# An antibody Fv against a helical face of SlyA

We begin with an antibody Fv modelled against SlyA, a transcriptional regulator from Clostridium.

Here is the starting design: VH: QVQLQESGPGLVKPSETLSLTCTVSGFTSVYPYFHWVRQAPGKGLEWLGVINLEGKAYYNTPFTSRLTISVDTSKNQFSLKLSSVTAADTAVYYCARSNGNYIQHWGQGTLVTVSS VL: EIVLTQSPDFQSVTPKEKVTITCRASQSVIDFLHWYQQKPDQSPKLLIKHANTLESGIPSRFSGSGSGTDFTLTINSLEAEDAATYYCQQGVFLRLTFGQGTKLEIK

And here is the target: MFESYDQDIGMLTNKISKKLIYYVNSNLEKFNLTTEQWVVLLNLSKQNKISQKLLAKLSGKDQSTLTRILDILERKNFIERHPSKEDRRSFAIHITETGLKITEQVIPFLDELFNNLLEDISYEKLKIYNEVLLKIDNNINKLQ

The predicted pose of the binder on its target:
């Protein structure tokens, strides 16, 4: 039985999410990345040479937050900004060869990390968990 | 408690297709990787390839034209097919499972001899 | 393709001595370098993962070190049961390679 949905669902989810982000960040240090930087780089690796506007949408970030992350990724030589042919005041964001190599190393490592984190949790339970998260997300969107 | 067992013919004629199946029990992770590794008599370990539960496979470069790895999640099995075999393909074949980039569980291995 | 070169290929060792086996990668594998033991007519057995992390149930006389391209497996006080072939393995891109193996015999 739940004591309260706010405590047993809301606050617990927030607490575990923060622990998870911290744990993943610490494990990404060997790749010179944070979780926030990884999300942007991964999305760019899936869809290269796109506008900053589209990349922000794909990454779930506002423009100012994304600009700060792109500055960091560019200093690390993982991405480049190229002037857009269609709009000279905007940039197309390109992943570099170095950025692609890092992406190819990080993906299987994160698979390993999550396999270890999800040990002894059945596939059926994880499937239900994912369905619940998606339904909560949909309900939030309806109420906004 | 993960267990893997290879099965298939122990003798294959030259130019034919070597076909093996690995039956897996005791799943404990969501995204396991399934490997085939072989060892010619008196020689070292040779990685052949890997497949995930979604059926995405990666092959060792010399085998890309001859090797197919497949997975059947409904039967808890994954398979190897190596076409156009020669005597050089005689080896003990291991199926194996990893949760990442190192192998934690190995089958017992099955000897496959390529001979007329 | 990442090539792993082990040294030595073969070593005859007196019990209770320290044994060192090296593995050199043709390019950096970060810490994605792992060590296996294989006894005659047996499947390989994982000893060390991620360069230096001992697998559960493996005796503490085994240790690993290194990063990047140069790695070492050490057996601090060799026992008779350690006579086996040892392999290093990298998996930095899920495309695994093994070293050629190092066979240890007891004198």

Numbering runs sequentially along each chain. Binder residues carry VH or VL, and the others belong to SlyA.

The heavy-chain loops sit over target D111, E112, N115 and L118. The light chain covers target K30, F31, Q105, P108 and F109, and also reaches E112. Every structure here is computed, and every outcome comes from comparing predicted interfaces, with nothing measured. Each design edits the best one so far, which I call the parent sequence.

## The heavy-chain loops at target D111 and E112

Our first design, VH N101Y, changes a CDR-H3 asparagine that only brushes target E112. Applied to this binder, it yields a looser predicted binder. The tyrosine has no reliable modelled placement, so I can only suspect that its ring is too bulky.

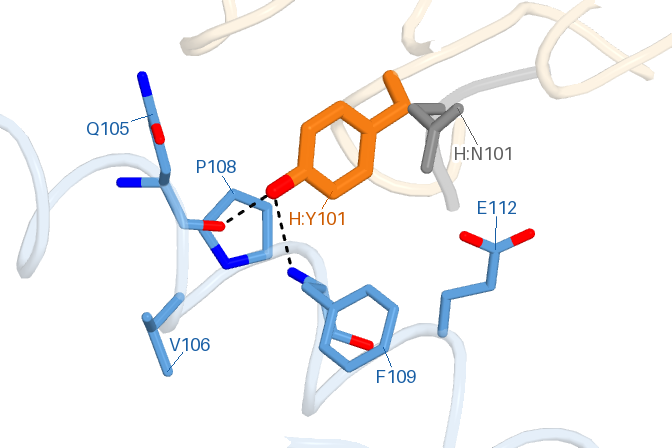
VH N101Y near target P108, F109 and E112, with the old side chain gray, the new one orange and target residues blue. Here and below, any dashes link polar atoms that lie close in one sampled model; the discussion ignores those that don't recur across predictions.

VH Y33N replaces a CDR-H1 tyrosine that lies against target D111 and hydrogen-bonds to it. This variant's predicted binding parallels that of the parent sequence. Asparagine hardly reaches D111, but VH N99 rearranges its contacts along target E112, N115 and N116, which may compensate. We keep tyrosine.

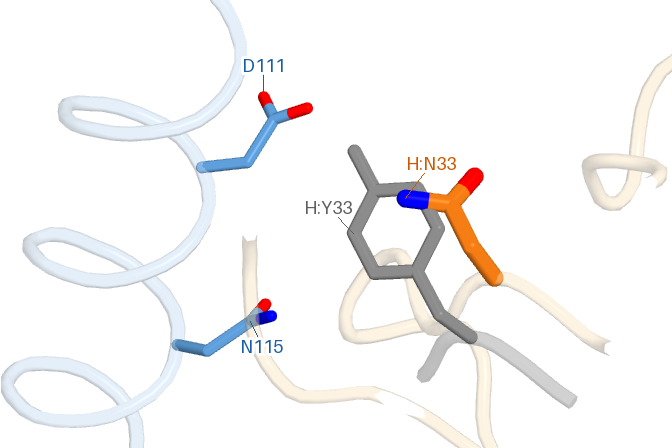
VH Y33N beside target D111 and N115.

VH N101T returns to the asparagine at the edge of target E112. Set against the parent sequence, this variant is a stronger predicted binder, and we carry it forward. Threonine rests on target P108 and hydrogen-bonds to E112 through both side chain and backbone, while VL F32 gains contact with target K30. A compact residue seems to fit this spot better.

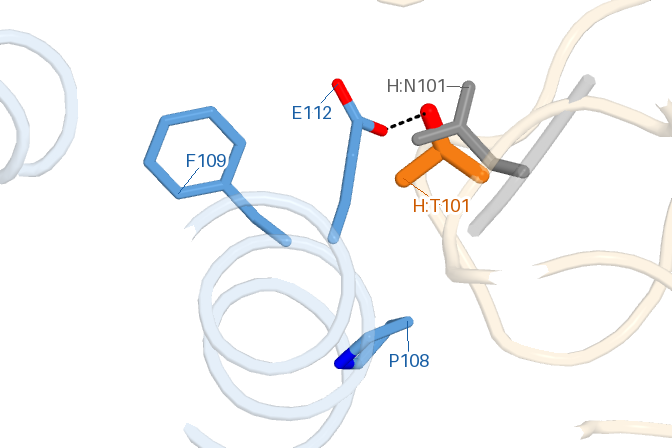
VH N101T with target P108, F109 and E112.

VH Y31V changes a tyrosine that leans on target D111 and makes a backbone hydrogen bond to N115. In summary, the prediction is a neutral change, and we leave it behind. Valine preserves both contacts, so the ring appears dispensable.

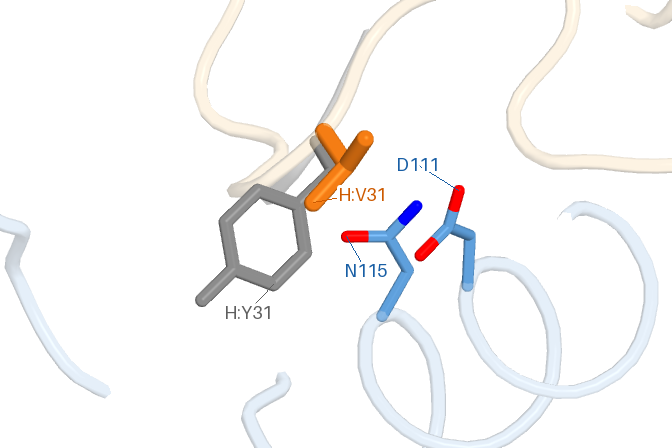
VH Y31V next to target D111 and N115.

## CDR-L3 and CDR-H1 along the helix

VL F93G removes a CDR-L3 ring that lies across target K101 and Q105. Computed affinity improves over the parent sequence, so the edit stays. Glycine merely grazes target E104, Q105 and P108, while VL I30 picks up target K30. The contacts don't readily explain the gain, though losing the ring may let the light chain settle better.

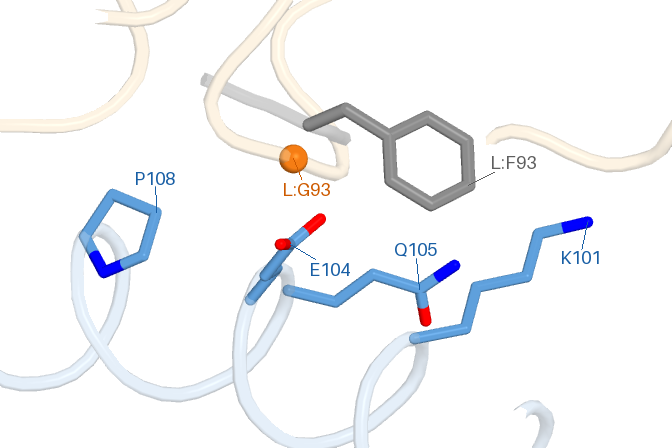
VL F93G among target K101, E104, Q105 and P108.

VH Y33W puts a larger ring in place of the tyrosine bonded to target D111. I'd call it neutral for predicted binding, and tyrosine stays. Tryptophan keeps a hydrogen bond to D111 and reaches target I107, but VL I30 loses target K30. This position seems to tolerate hydrogen-bonding side chains of quite different sizes.

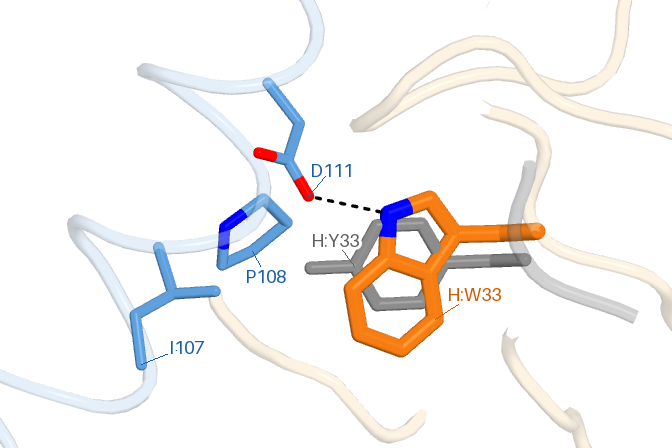
VH Y33W alongside target I107, P108 and D111.

VL R95P replaces an arginine that forms a salt bridge with target E104. The edit yields a looser binder in the prediction, so we keep arginine. Proline makes no lasting contact, and VL L94 loses target P108, although VH T101 gains it. The likely cost is the missing charge pair, perhaps along with a change in loop shape.

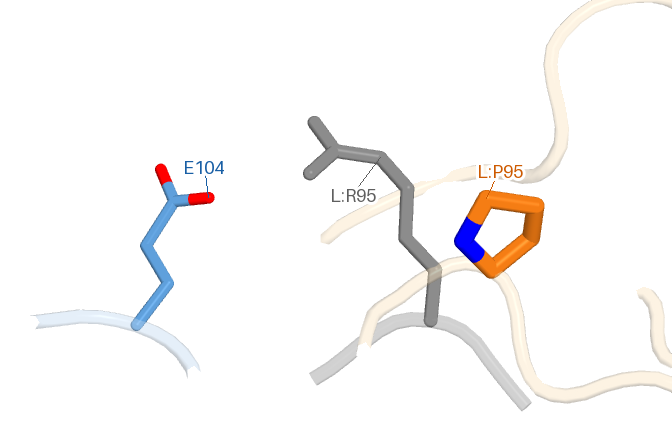
VL R95P opposite target E104.

## The loops around target F109

VL F32V edits a CDR-L1 phenylalanine nestled against target K30, F31 and F109. In modelled binding, this variant underperforms the parent sequence and is dropped. Valine holds no steady contact with SlyA. It is probably too short to reach a patch whose two aromatic rings suit a third.

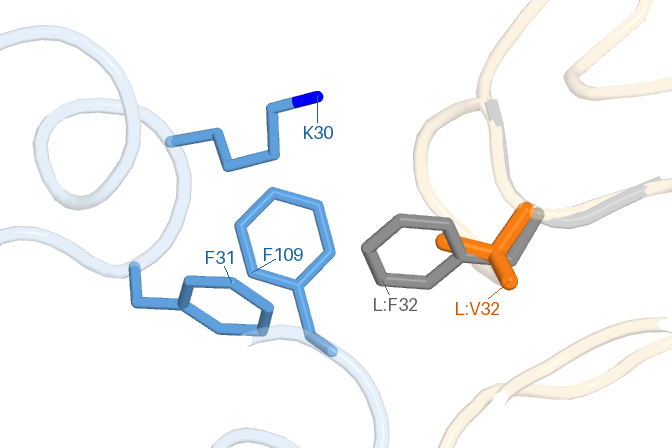
VL F32V facing target K30, F31 and F109.

VH G100F adds a ring where a CDR-H3 glycine skims target P108 and E112. Set against the parent sequence, it is predicted to be a far weaker binder, and glycine stays. The modelled arrangement is too uncertain to read contacts from. My inference is that the loop needs either the close approach or the backbone freedom that glycine allows.

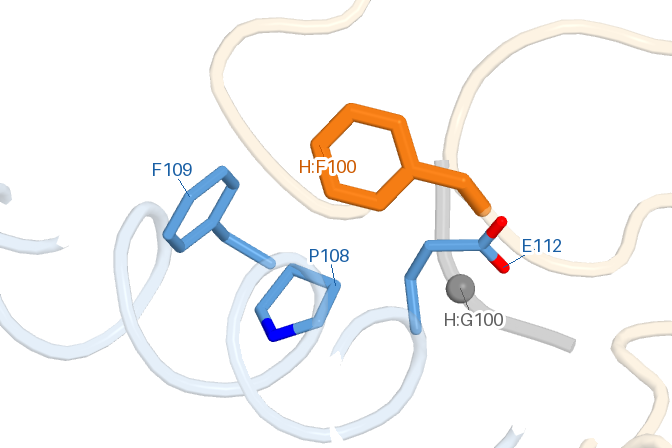
VH G100F near target P108, F109 and E112.

## CDR-L3 at target E104 through P108

VL L94F changes a leucine that rests on target P108. In summary, this is a predicted improvement, and it joins the parent sequence. Phenylalanine retains P108 and adds target E104 and I107. Its broad face likely helps by spanning neighbouring turns of the helix.

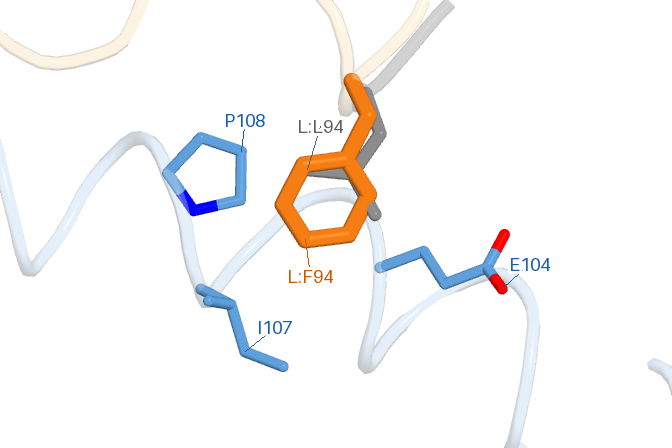
VL L94F with target E104, I107 and P108.

VL V92L lengthens a valine that touches target Q105. In silico, affinity improves over the parent sequence, and we adopt the edit. Leucine still meets Q105 and now reaches target F31. The extra carbon plausibly buries more of that hydrophobic patch.

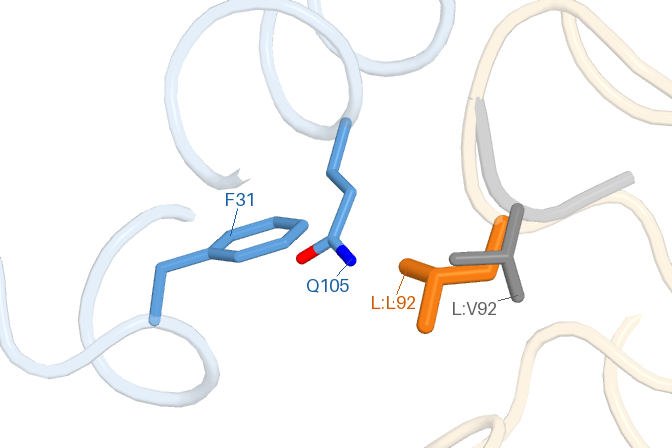
VL V92L beside target F31 and Q105.

## CDR-H1 and CDR-H3 around target E112 and N115

VH S29L replaces a serine in glancing contact with target N115. I'd call this neutral for expected binding, so serine stays. Leucine does settle against N115, but a hydrophobic side chain may gain little from that polar partner.

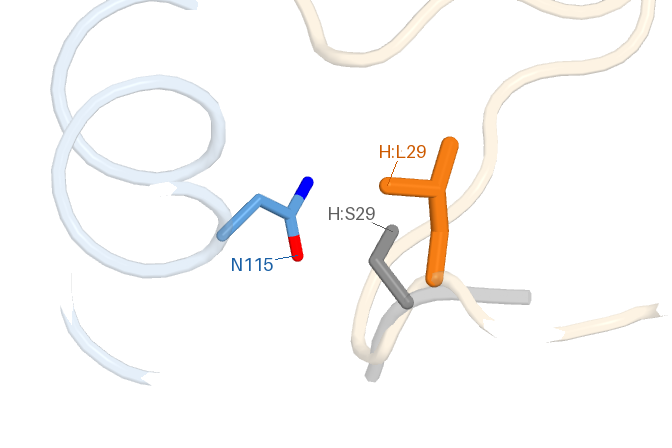
VH S29L next to target N115.

VH G100M puts a flexible side chain on the glycine that lightly touches target P108 and E112. It yields a looser predicted binder, and we set it aside. Methionine presses on P108, and VH V30 and VH Y31 gain contacts with target L118 and N115, respectively. However, VH Y33 loses P108, VH T101 loses target F109, and VH N99 loses its backbone-to-backbone hydrogen bond with E112. As with phenylalanine, added bulk seems to disturb the loop's seating.

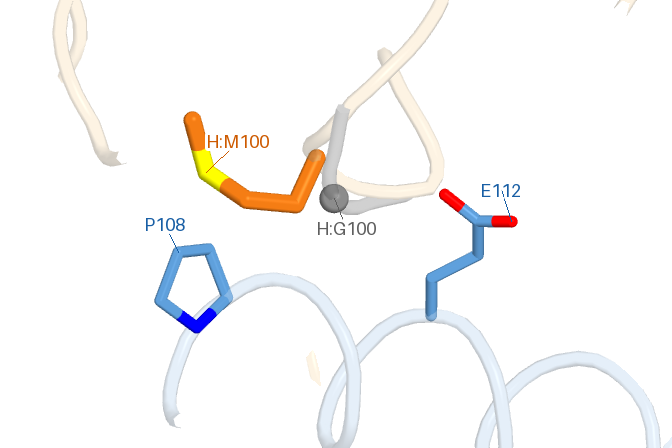
VH G100M near target P108 and E112.

VH T101G removes the threonine that contacts target F109 and hydrogen-bonds to E112. Predicted binding parallels that of the parent sequence, which keeps its threonine. Glycine only brushes E112, and VL H50 loses F109. Meanwhile, VH N99 trades its backbone bonds for contact with E112 and a different hydrogen bond to target N115. Since glycine does about as well, threonine's advantage over asparagine may owe more to small size than to hydrogen bonds.

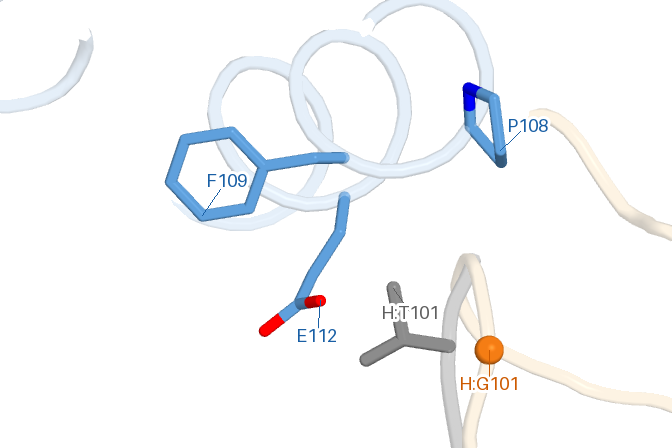
VH T101G with target P108, F109 and E112.

VH S29G trims away the serine side chain at the fringe of target N115. Set against the parent sequence, the variant is an equivalent predicted binder and is not adopted. Glycine makes only faint contact with target Y123 and L126. With serine, leucine and glycine all alike, this position probably contributes little.

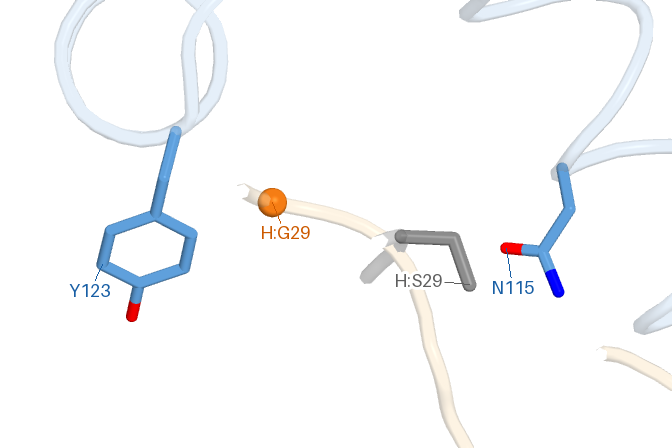
VH S29G with target N115 and Y123.

VH F27L changes a phenylalanine with no persistent target contact. In summary, the prediction is a neutral change, and the parent sequence stands. Leucine has no persistent contact either, which is presumably why the swap matters so little.

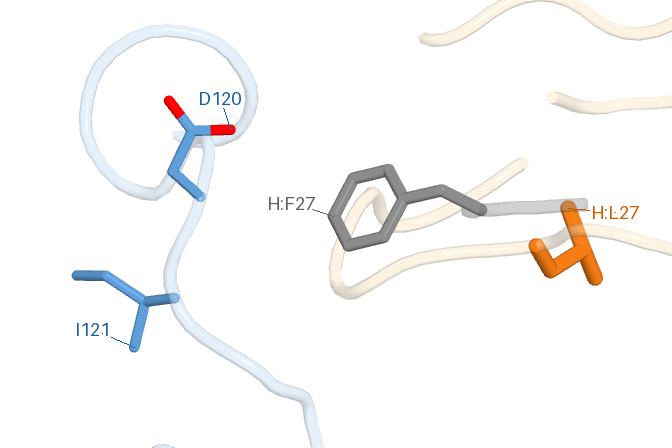
VH F27L with target D120 and I121.

## The whole interface

The best design overall is VH N101T + VL V92L + VL F93G + VL L94F. It is predicted to bind far better than the start, and its interface is modelled with confidence.

Here is its sequence: VH: QVQLQESGPGLVKPSETLSLTCTVSGFTSVYPYFHWVRQAPGKGLEWLGVINLEGKAYYNTPFTSRLTISVDTSKNQFSLKLSSVTAADTAVYYCARSNGTYIQHWGQGTLVTVSS VL: EIVLTQSPDFQSVTPKEKVTITCRASQSVIDFLHWYQQKPDQSPKLLIKHANTLESGIPSRFSGSGSGTDFTLTINSLEAEDAATYYCQQGLGFRLTFGQGTKLEIK

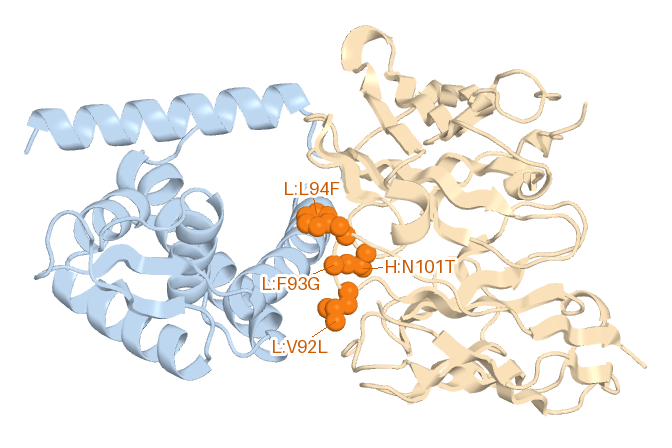
The final complex, with the target pale blue, the binder pale orange and side chains that differ from the start as orange spheres.

So what does SlyA want from a binder? On the light chain, the predictions favor hydrophobic side chains with enough reach. That means an aromatic ring at VL 32 for target K30, F31 and F109, leucine at VL 92 for F31 and Q105, and phenylalanine at VL 94 for E104, I107 and P108. They prefer glycine to phenylalanine at VL 93, and arginine to proline at VL 95, near target E104.

On the heavy chain, they favor a compact CDR-H3, with glycine at VH 100 and threonine or glycine at VH 101. The CDR-H1 positions we edited are tolerant. Polar contacts complete the modelled interface: VL D31 pairs with target K30, VL H50 with E112, and VH N99 with E112 and N115, although no edit tests these directly.

The predictions argue against bulk at VH 100 or VH 101, against shrinking VL F32, and against proline at VL 95. They favor adding hydrophobic surface where the light chain can reach the target, while keeping the tip of CDR-H3 small.